# Substitutions in a nanobody directed at L-rhamnose mutarotase

The starting design was a 124-residue nanobody (VHH) that sat against a largely helical surface of L-rhamnose mutarotase from a Gemmatimonadota bacterium. Structures and outcomes alike were computed, and nothing about binding was measured.

Target sequence: MQQFGLTLELKDDPEIIAKYKEFHANPWLEPLQGAKDVGVVDMKIFLLGTRMFMYLTAVDDFVPERDFARYMEQNPKAREWDDLMRTFQQKVPEAKEDEWWATMELVFDMQLHI

Starting nanobody: QVQLQESGGGLVQAGGSLRLSCTVSGRTEDIKMMGWFRQAAGKGREFVAAMLLIQDFTYHTDSVKGRFTISKDSAKNTMYLQMNSLKPEDTAVYYCAHSTRYGQFEDEDDFDNWGQGTQVTVSS

Predicted complex (target, then binder):
Amino acid sequence: MQQFGLTLELKDDPEIIAKYKEFHANPWLEPLQGAKDVGVVDMKIFLLGTRMFMYLTAVDDFVPERDFARYMEQNPKAREWDDLMRTFQQKVPEAKEDEWWATMELVFDMQLHI
Amino acid sequence: QVQLQESGGGLVQAGGSLRLSCTVSGRTEDIKMMGWFRQAAGKGREFVAAMLLIQDFTYHTDSVKGRFTISKDSAKNTMYLQMNSLKPEDTAVYYCAHSTRYGQFEDEDDFDNWGQGTQVTVSS
């Protein structure tokens, strides 16, 4: 099982932040099923202020660039959901030119030491 | 094709009010977001307000919050910008725009189609 940490910001406006949370309290179901179909096992998104952290777990043969592209190609509702979420979001300064959610470096895994 | 036509611009004294209208004709069922932008003489086009058609979410740039209100009348296929407490710095050509996809509503490049613009002039 693979693990990924990603980060992104919300636009710094209370109404945007509130609406974003509202959408995630009652999300569209098609994007969730589409993510599972390409090998996503679990996804948790945490928010502090405007900064988000996504913890994503996936099957061992999951390849992020390939399989997120497959997810988007196979699921028109997933593409629409992603576009909608981006209206509330903004890149972190560290994001690469072609990144929306920026990939984070794993710097400590306790299981590797026990 | 979707056609956009602004109206309601004009000359108004500082502290006054205007209501801009954007009438949409053609295929409207695919519209995901609509917005108002403005361009003052010698400046780039800047974001004023936007509406996501899902759940009627609206957003206004900081300089107009509390003074301007974006709204719609679905029966008339018309979006409005109510502008109150107008200031000379609000003087600009105002444009409405729409997109058939969600995107960055502050980014003019994320809108598919534009009206011709209507002039708002706020005098002292």

Numbering is sequential along each chain. In CDR2, binder Leu52, Ile54 and Phe57 covered a hydrophobic patch that included target Ile16, Phe23, Trp28, Leu84 and Phe88. In CDR3, binder Tyr102 and Phe105 lay along the target helix bearing Glu80 and Thr87. Salt bridges joined binder Lys32, Lys65, Arg101 and Glu106 to target Glu80, Asp13, Asp83 and Lys11, respectively.

Each trial made a binder substitution in the incumbent, the best design so far, and was compared with it.

## Trial 1: Phe57→Leu

Phe57→Leu ranked about the same and was not retained. Leucine preserved the ring's contacts with target Glu15, Ile16 and Phe88 but not Lys19, and contacts shifted elsewhere. An aliphatic side chain apparently served adequately here.

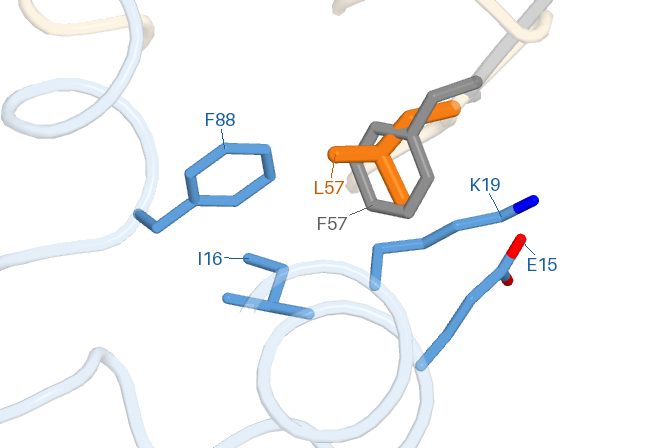
Phe57→Leu, with the old side chain in gray, the new in orange, and target Glu15, Ile16, Lys19 and Phe88 in blue. Only one of the repeated predictions is pictured each time, with dashes for its possible hydrogen bonds; only those that persist from model to model count as bonds in the text.

## Trial 2: Phe105→Trp

Predicted affinity increased with Phe105→Trp, giving a new incumbent. Phenylalanine had rested on target Thr87, whereas tryptophan also reached Ile16 and Phe88. The larger ring probably buried more of the hydrophobic patch.

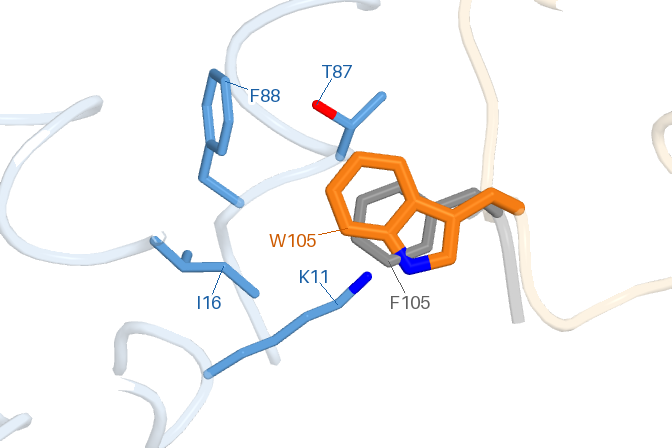
Phe105→Trp with target Lys11, Ile16, Thr87 and Phe88.

## Trial 3: Leu52→Asn

Leu52→Asn ranked far worse. Leucine had lain against target Phe88, but the variant could not be placed reliably, leaving its contacts unknown. A small polar amide may be a poor partner for this nonpolar surface.

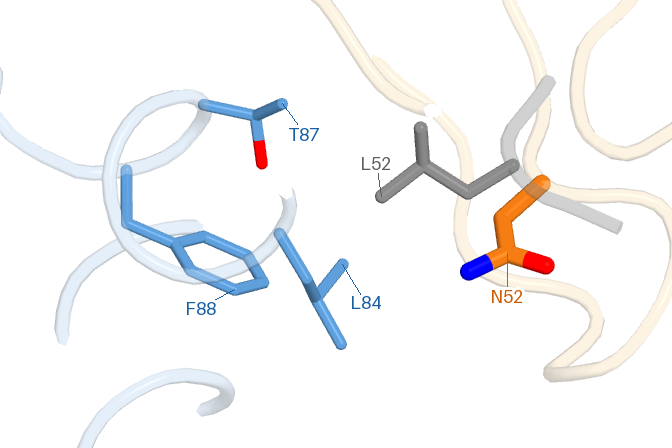
Leu52→Asn with target Leu84, Thr87 and Phe88.

## Trial 4: Gly103→Val

Gly103→Val ranked better and was carried forward. Both residues only grazed target Thr87, and binder Trp105 lost contact with target Phe88, so the contacts did not explain the gain. Valine may have restricted the flexibility of CDR3.

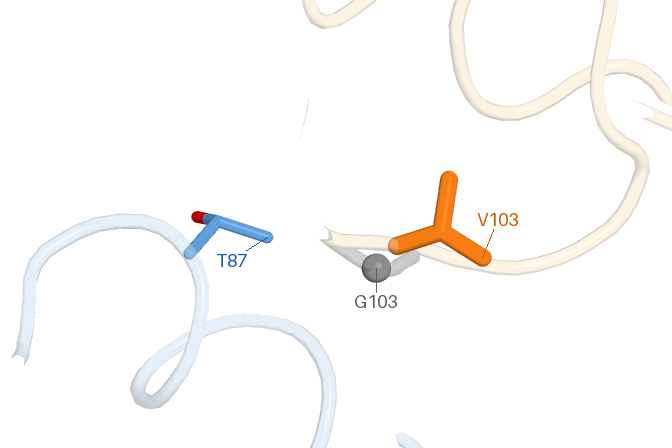
Gly103→Val beside target Thr87.

## Trial 5: Phe57→Tyr

Phe57→Tyr decreased predicted affinity. Tyrosine stayed against target Lys19 and Phe88 but lost Glu15 and Ile16. Accommodating the hydroxyl may have drawn the ring away from that part of the helix.

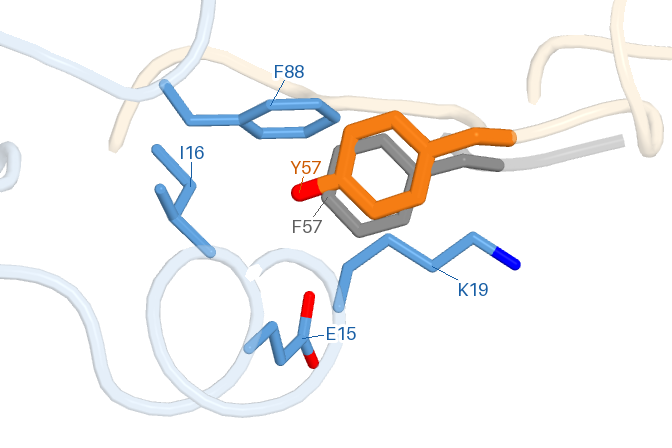
Phe57→Tyr with target Glu15, Ile16, Lys19 and Phe88.

## Trial 6: Trp105→Leu

With Trp105→Leu, the design ranked worse. Tryptophan had spanned target Ile16 and Thr87, whereas leucine made no persistent contact and was presumably too short. The salt bridge from binder Glu106 to target Lys11 also disappeared.

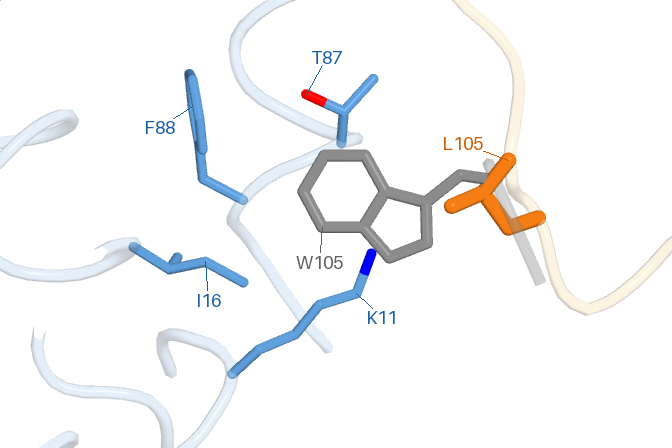
Trp105→Leu with target Lys11, Ile16, Thr87 and Phe88.

## Trial 7: Tyr59→Asp

Predicted affinity decreased with Tyr59→Asp. A CDR2 ring resting on target Asp13 and Ile16 gave way to a carboxylate near Asp13, a likely source of repulsion. Binder Ile54 and Trp105 also lost contact with target Leu84 and Ile16, respectively.

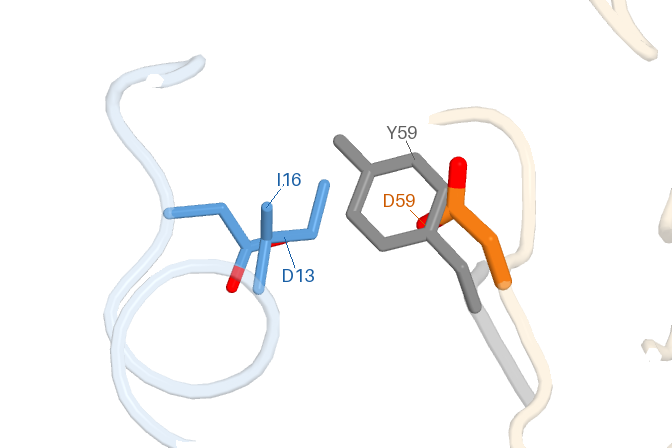
Tyr59→Asp beside target Asp13 and Ile16.

## Trial 8: Gln104→Tyr

Gln104→Tyr ranked far worse than the incumbent. The CDR3 glutamine had hydrogen-bonded to target Lys11 and the Arg86 backbone. Tyrosine instead lay against target Lys11, Arg86 and Trp100 and bonded to the Gln89 backbone.

Although other contacts formed, binder Ile54 separated from target Phe23 and Leu84, and binder Trp105 from target Ile16. The bulky ring seemingly rearranged the interface, and the new interactions did not compensate for those displaced.

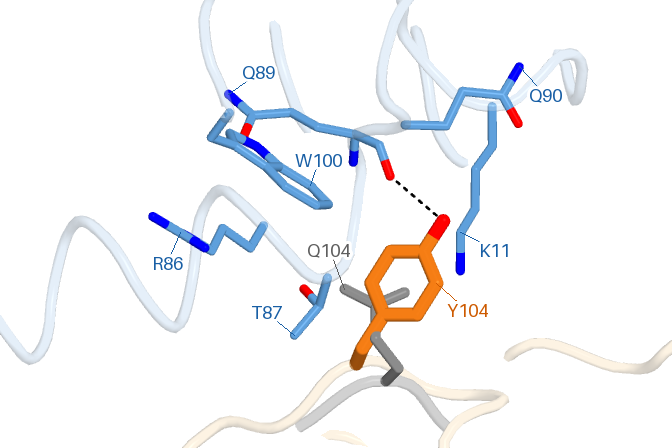
Gln104→Tyr among target Lys11, Arg86, Thr87, Gln89, Gln90 and Trp100.

## Trial 9: Tyr102→His

The Tyr102→His variant ranked worse. Histidine met the same target residues as tyrosine: Glu80, Asp83 and Leu84. Elsewhere, binder Trp105 regained target Phe88, but binder Ile54 lost target Phe23, Trp28 and Leu84. The smaller, more polar ring may have altered how the nanobody was seated.

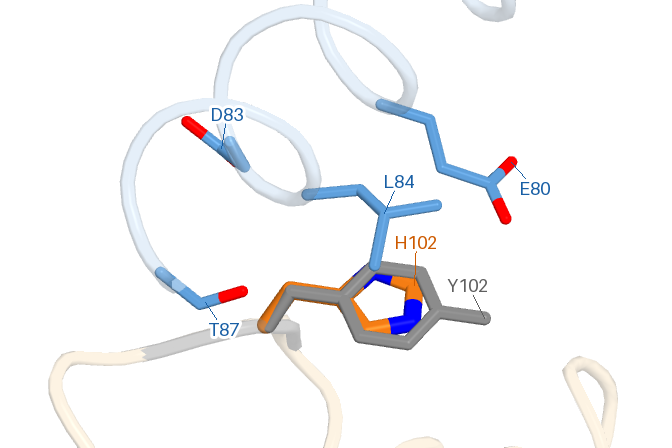
Tyr102→His with target Glu80, Asp83, Leu84 and Thr87.

## Trial 10: Ile54→Gly

Ile54→Gly increased predicted affinity and joined Trp105 and Val103 in the incumbent. Isoleucine had touched target Phe23, Trp28 and Leu84, while glycine had no lasting contact. However, binder Gln55 now reached target Leu84, and a backbone hydrogen bond replaced its earlier bond to target Lys19. Removing the branched side chain may have let CDR2 settle more favorably.

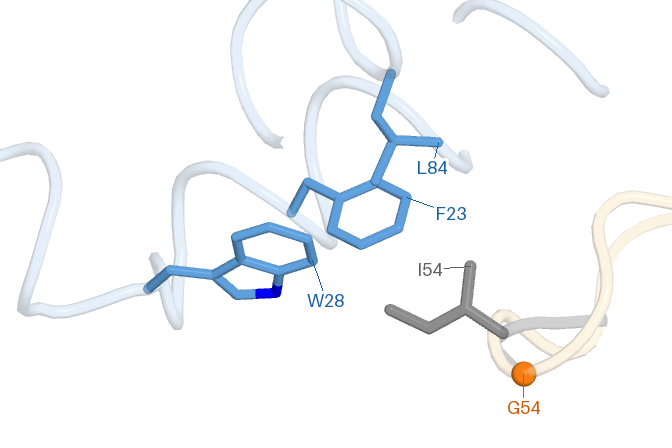
Ile54→Gly with target Phe23, Trp28 and Leu84.

## Trial 11: Thr58→Val

Thr58→Val left the ranking essentially unchanged, and the incumbent stood. The CDR2 threonine had only brushed target Glu15, and valine made no consistent contact, suggesting that the hydroxyl contributed little.

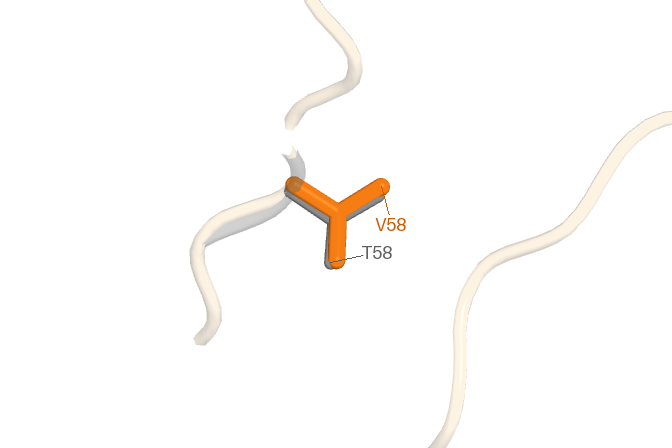
Thr58→Val, with no target residue near enough to be drawn.

## Trial 12: Phe57→Met

Phe57→Met ranked worse. Methionine kept target Lys19 and Phe88 but lost Glu15 and Ile16, as tyrosine had. Binder Leu52 also left target Phe88, and binder Gln55 lost its hydrogen bond. Since the tolerated Leu57 had kept target Glu15 and Ile16, these residues probably mattered more than Lys19 at this position.

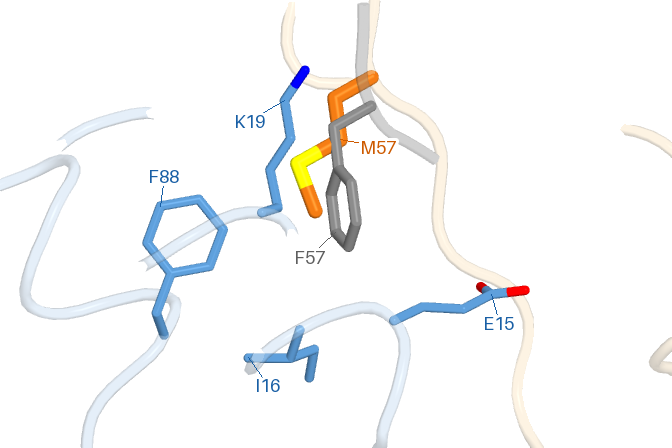
Phe57→Met with target Glu15, Ile16, Lys19 and Phe88.

## Trial 13: Gln55→Asp

After Gln55→Asp, predicted affinity decreased. Aspartate still touched target Phe23 but lost the Leu84 contact and the backbone hydrogen bond to Lys19. Despite the nearby lysine, a short, charged side chain appeared ill suited to this partly hydrophobic site.

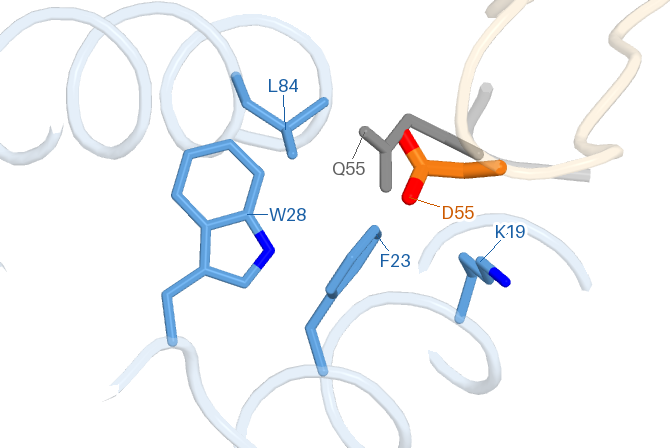
Gln55→Asp with target Lys19, Phe23, Trp28 and Leu84.

## Trial 14: Val103→Tyr

Val103→Tyr ranked worse. Like valine, tyrosine only skimmed target Thr87. Binder Tyr59 gained a hydrogen bond to target Asp13, and binder Trp105 reached target Phe88, so the contacts did not account for the decline. The loop may prefer a compact, branched residue.

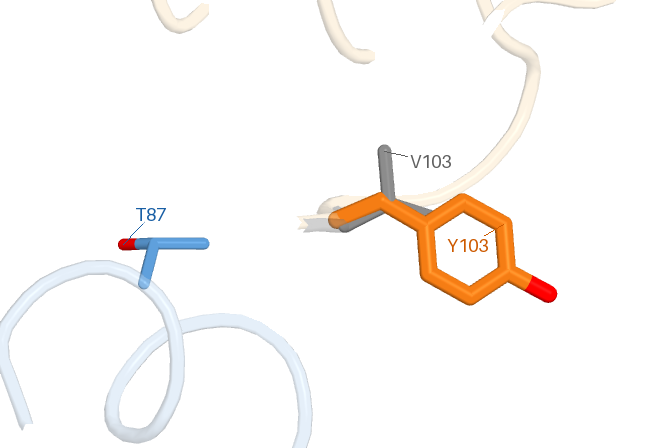
Val103→Tyr beside target Thr87.

## Trial 15: Thr58→Ser

Predicted affinity held about level with Thr58→Ser, which was not adopted. Serine, like threonine, made only marginal contact with target Glu15, consistent with a peripheral position.

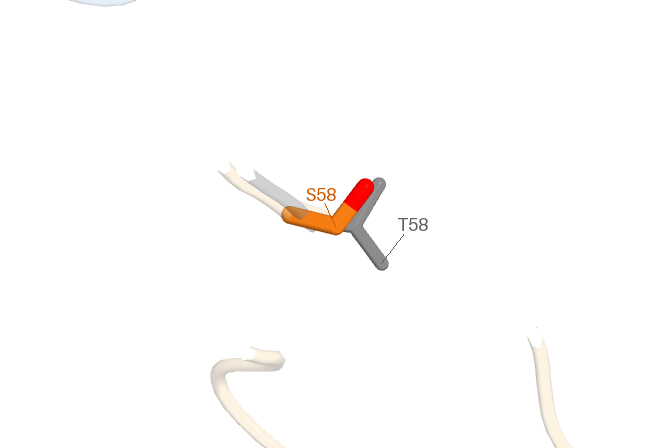
Thr58→Ser, with no target residue close enough to show.

## Trial 16: Trp105→Leu

Trp105→Leu, now in the incumbent containing Gly54, again ranked worse. Leucine scarcely reached target Ile16 and Thr87, which tryptophan had covered. This time the salt bridge from binder Glu106 survived, suggesting that reduced packing alone was costly.

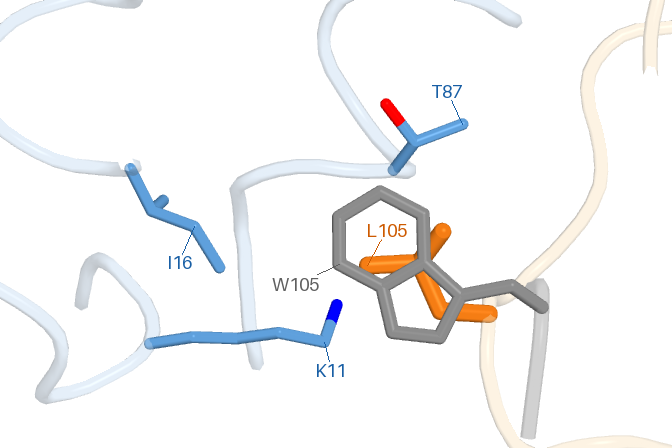
Trp105→Leu with target Lys11, Ile16 and Thr87.

## Trial 17: Leu52→Tyr

Leu52→Tyr ranked about level with the incumbent and was not kept. Tyrosine retained target Phe88, added Leu84 and Thr87, and hydrogen-bonded to Thr87. Binder Asp56 replaced Gln55 in backbone hydrogen bonding with target Lys19, and polar contacts formed with target Asp13 and Glu15. The cost of burying polar groups may have offset these additions.

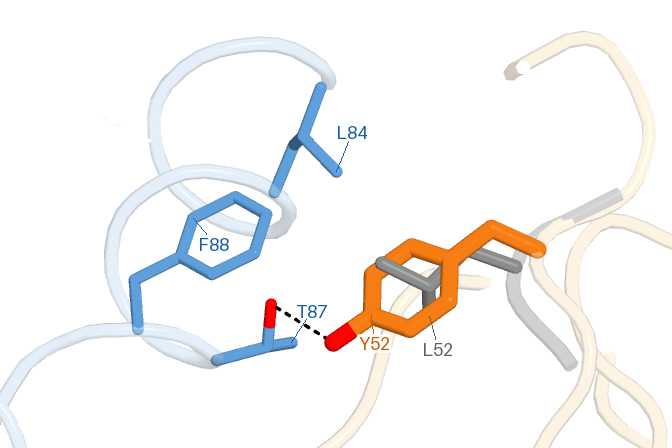
Leu52→Tyr with target Leu84, Thr87 and Phe88.

## Final design: Ile54→Gly/Gly103→Val/Phe105→Trp

The best design carried Ile54→Gly/Gly103→Val/Phe105→Trp. It ranked far better than the starting nanobody, and its interface was predicted with confidence.

Final sequence: QVQLQESGGGLVQAGGSLRLSCTVSGRTEDIKMMGWFRQAAGKGREFVAAMLLGQDFTYHTDSVKGRFTISKDSAKNTMYLQMNSLKPEDTAVYYCAHSTRYVQWEDEDDFDNWGQGTQVTVSS

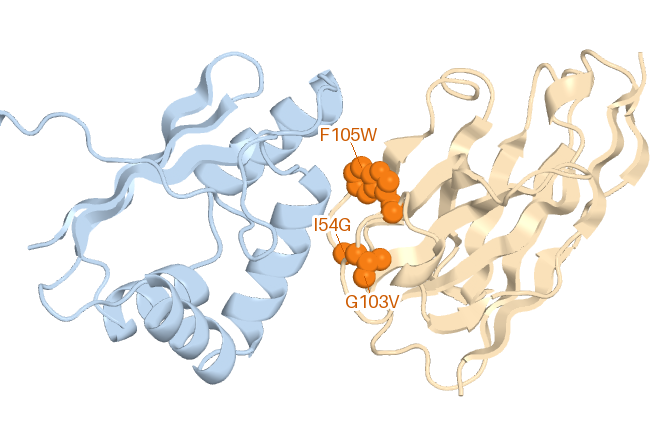
The final complex, with the target in pale blue, the binder in pale orange and the substituted positions as orange spheres.

## What the predictions favored

The predictions favored hydrophobic coverage of target Ile16, Thr87 and Phe88. In the binder, this meant tryptophan at 105, phenylalanine or leucine at 57, and leucine or tyrosine at 52. Tyrosine was preferred to the single alternatives tried at 59 and 102, as was hydrogen-bonding glutamine at 55 and 104. Glycine at 54 and valine at 103 helped with little direct contact, perhaps through loop conformation, while 58 tolerated conservative changes. The salt bridges from binder Lys32, Lys65, Arg101 and Glu106 remained in the final design, but those positions were never varied.

The predictions disfavored a small polar residue at 52, aspartate at 55 or 59, tyrosine or methionine at 57, histidine at 102, tyrosine at 103 or 104, and a smaller side chain at 105. Additional contacts alone were an unreliable guide to predicted affinity.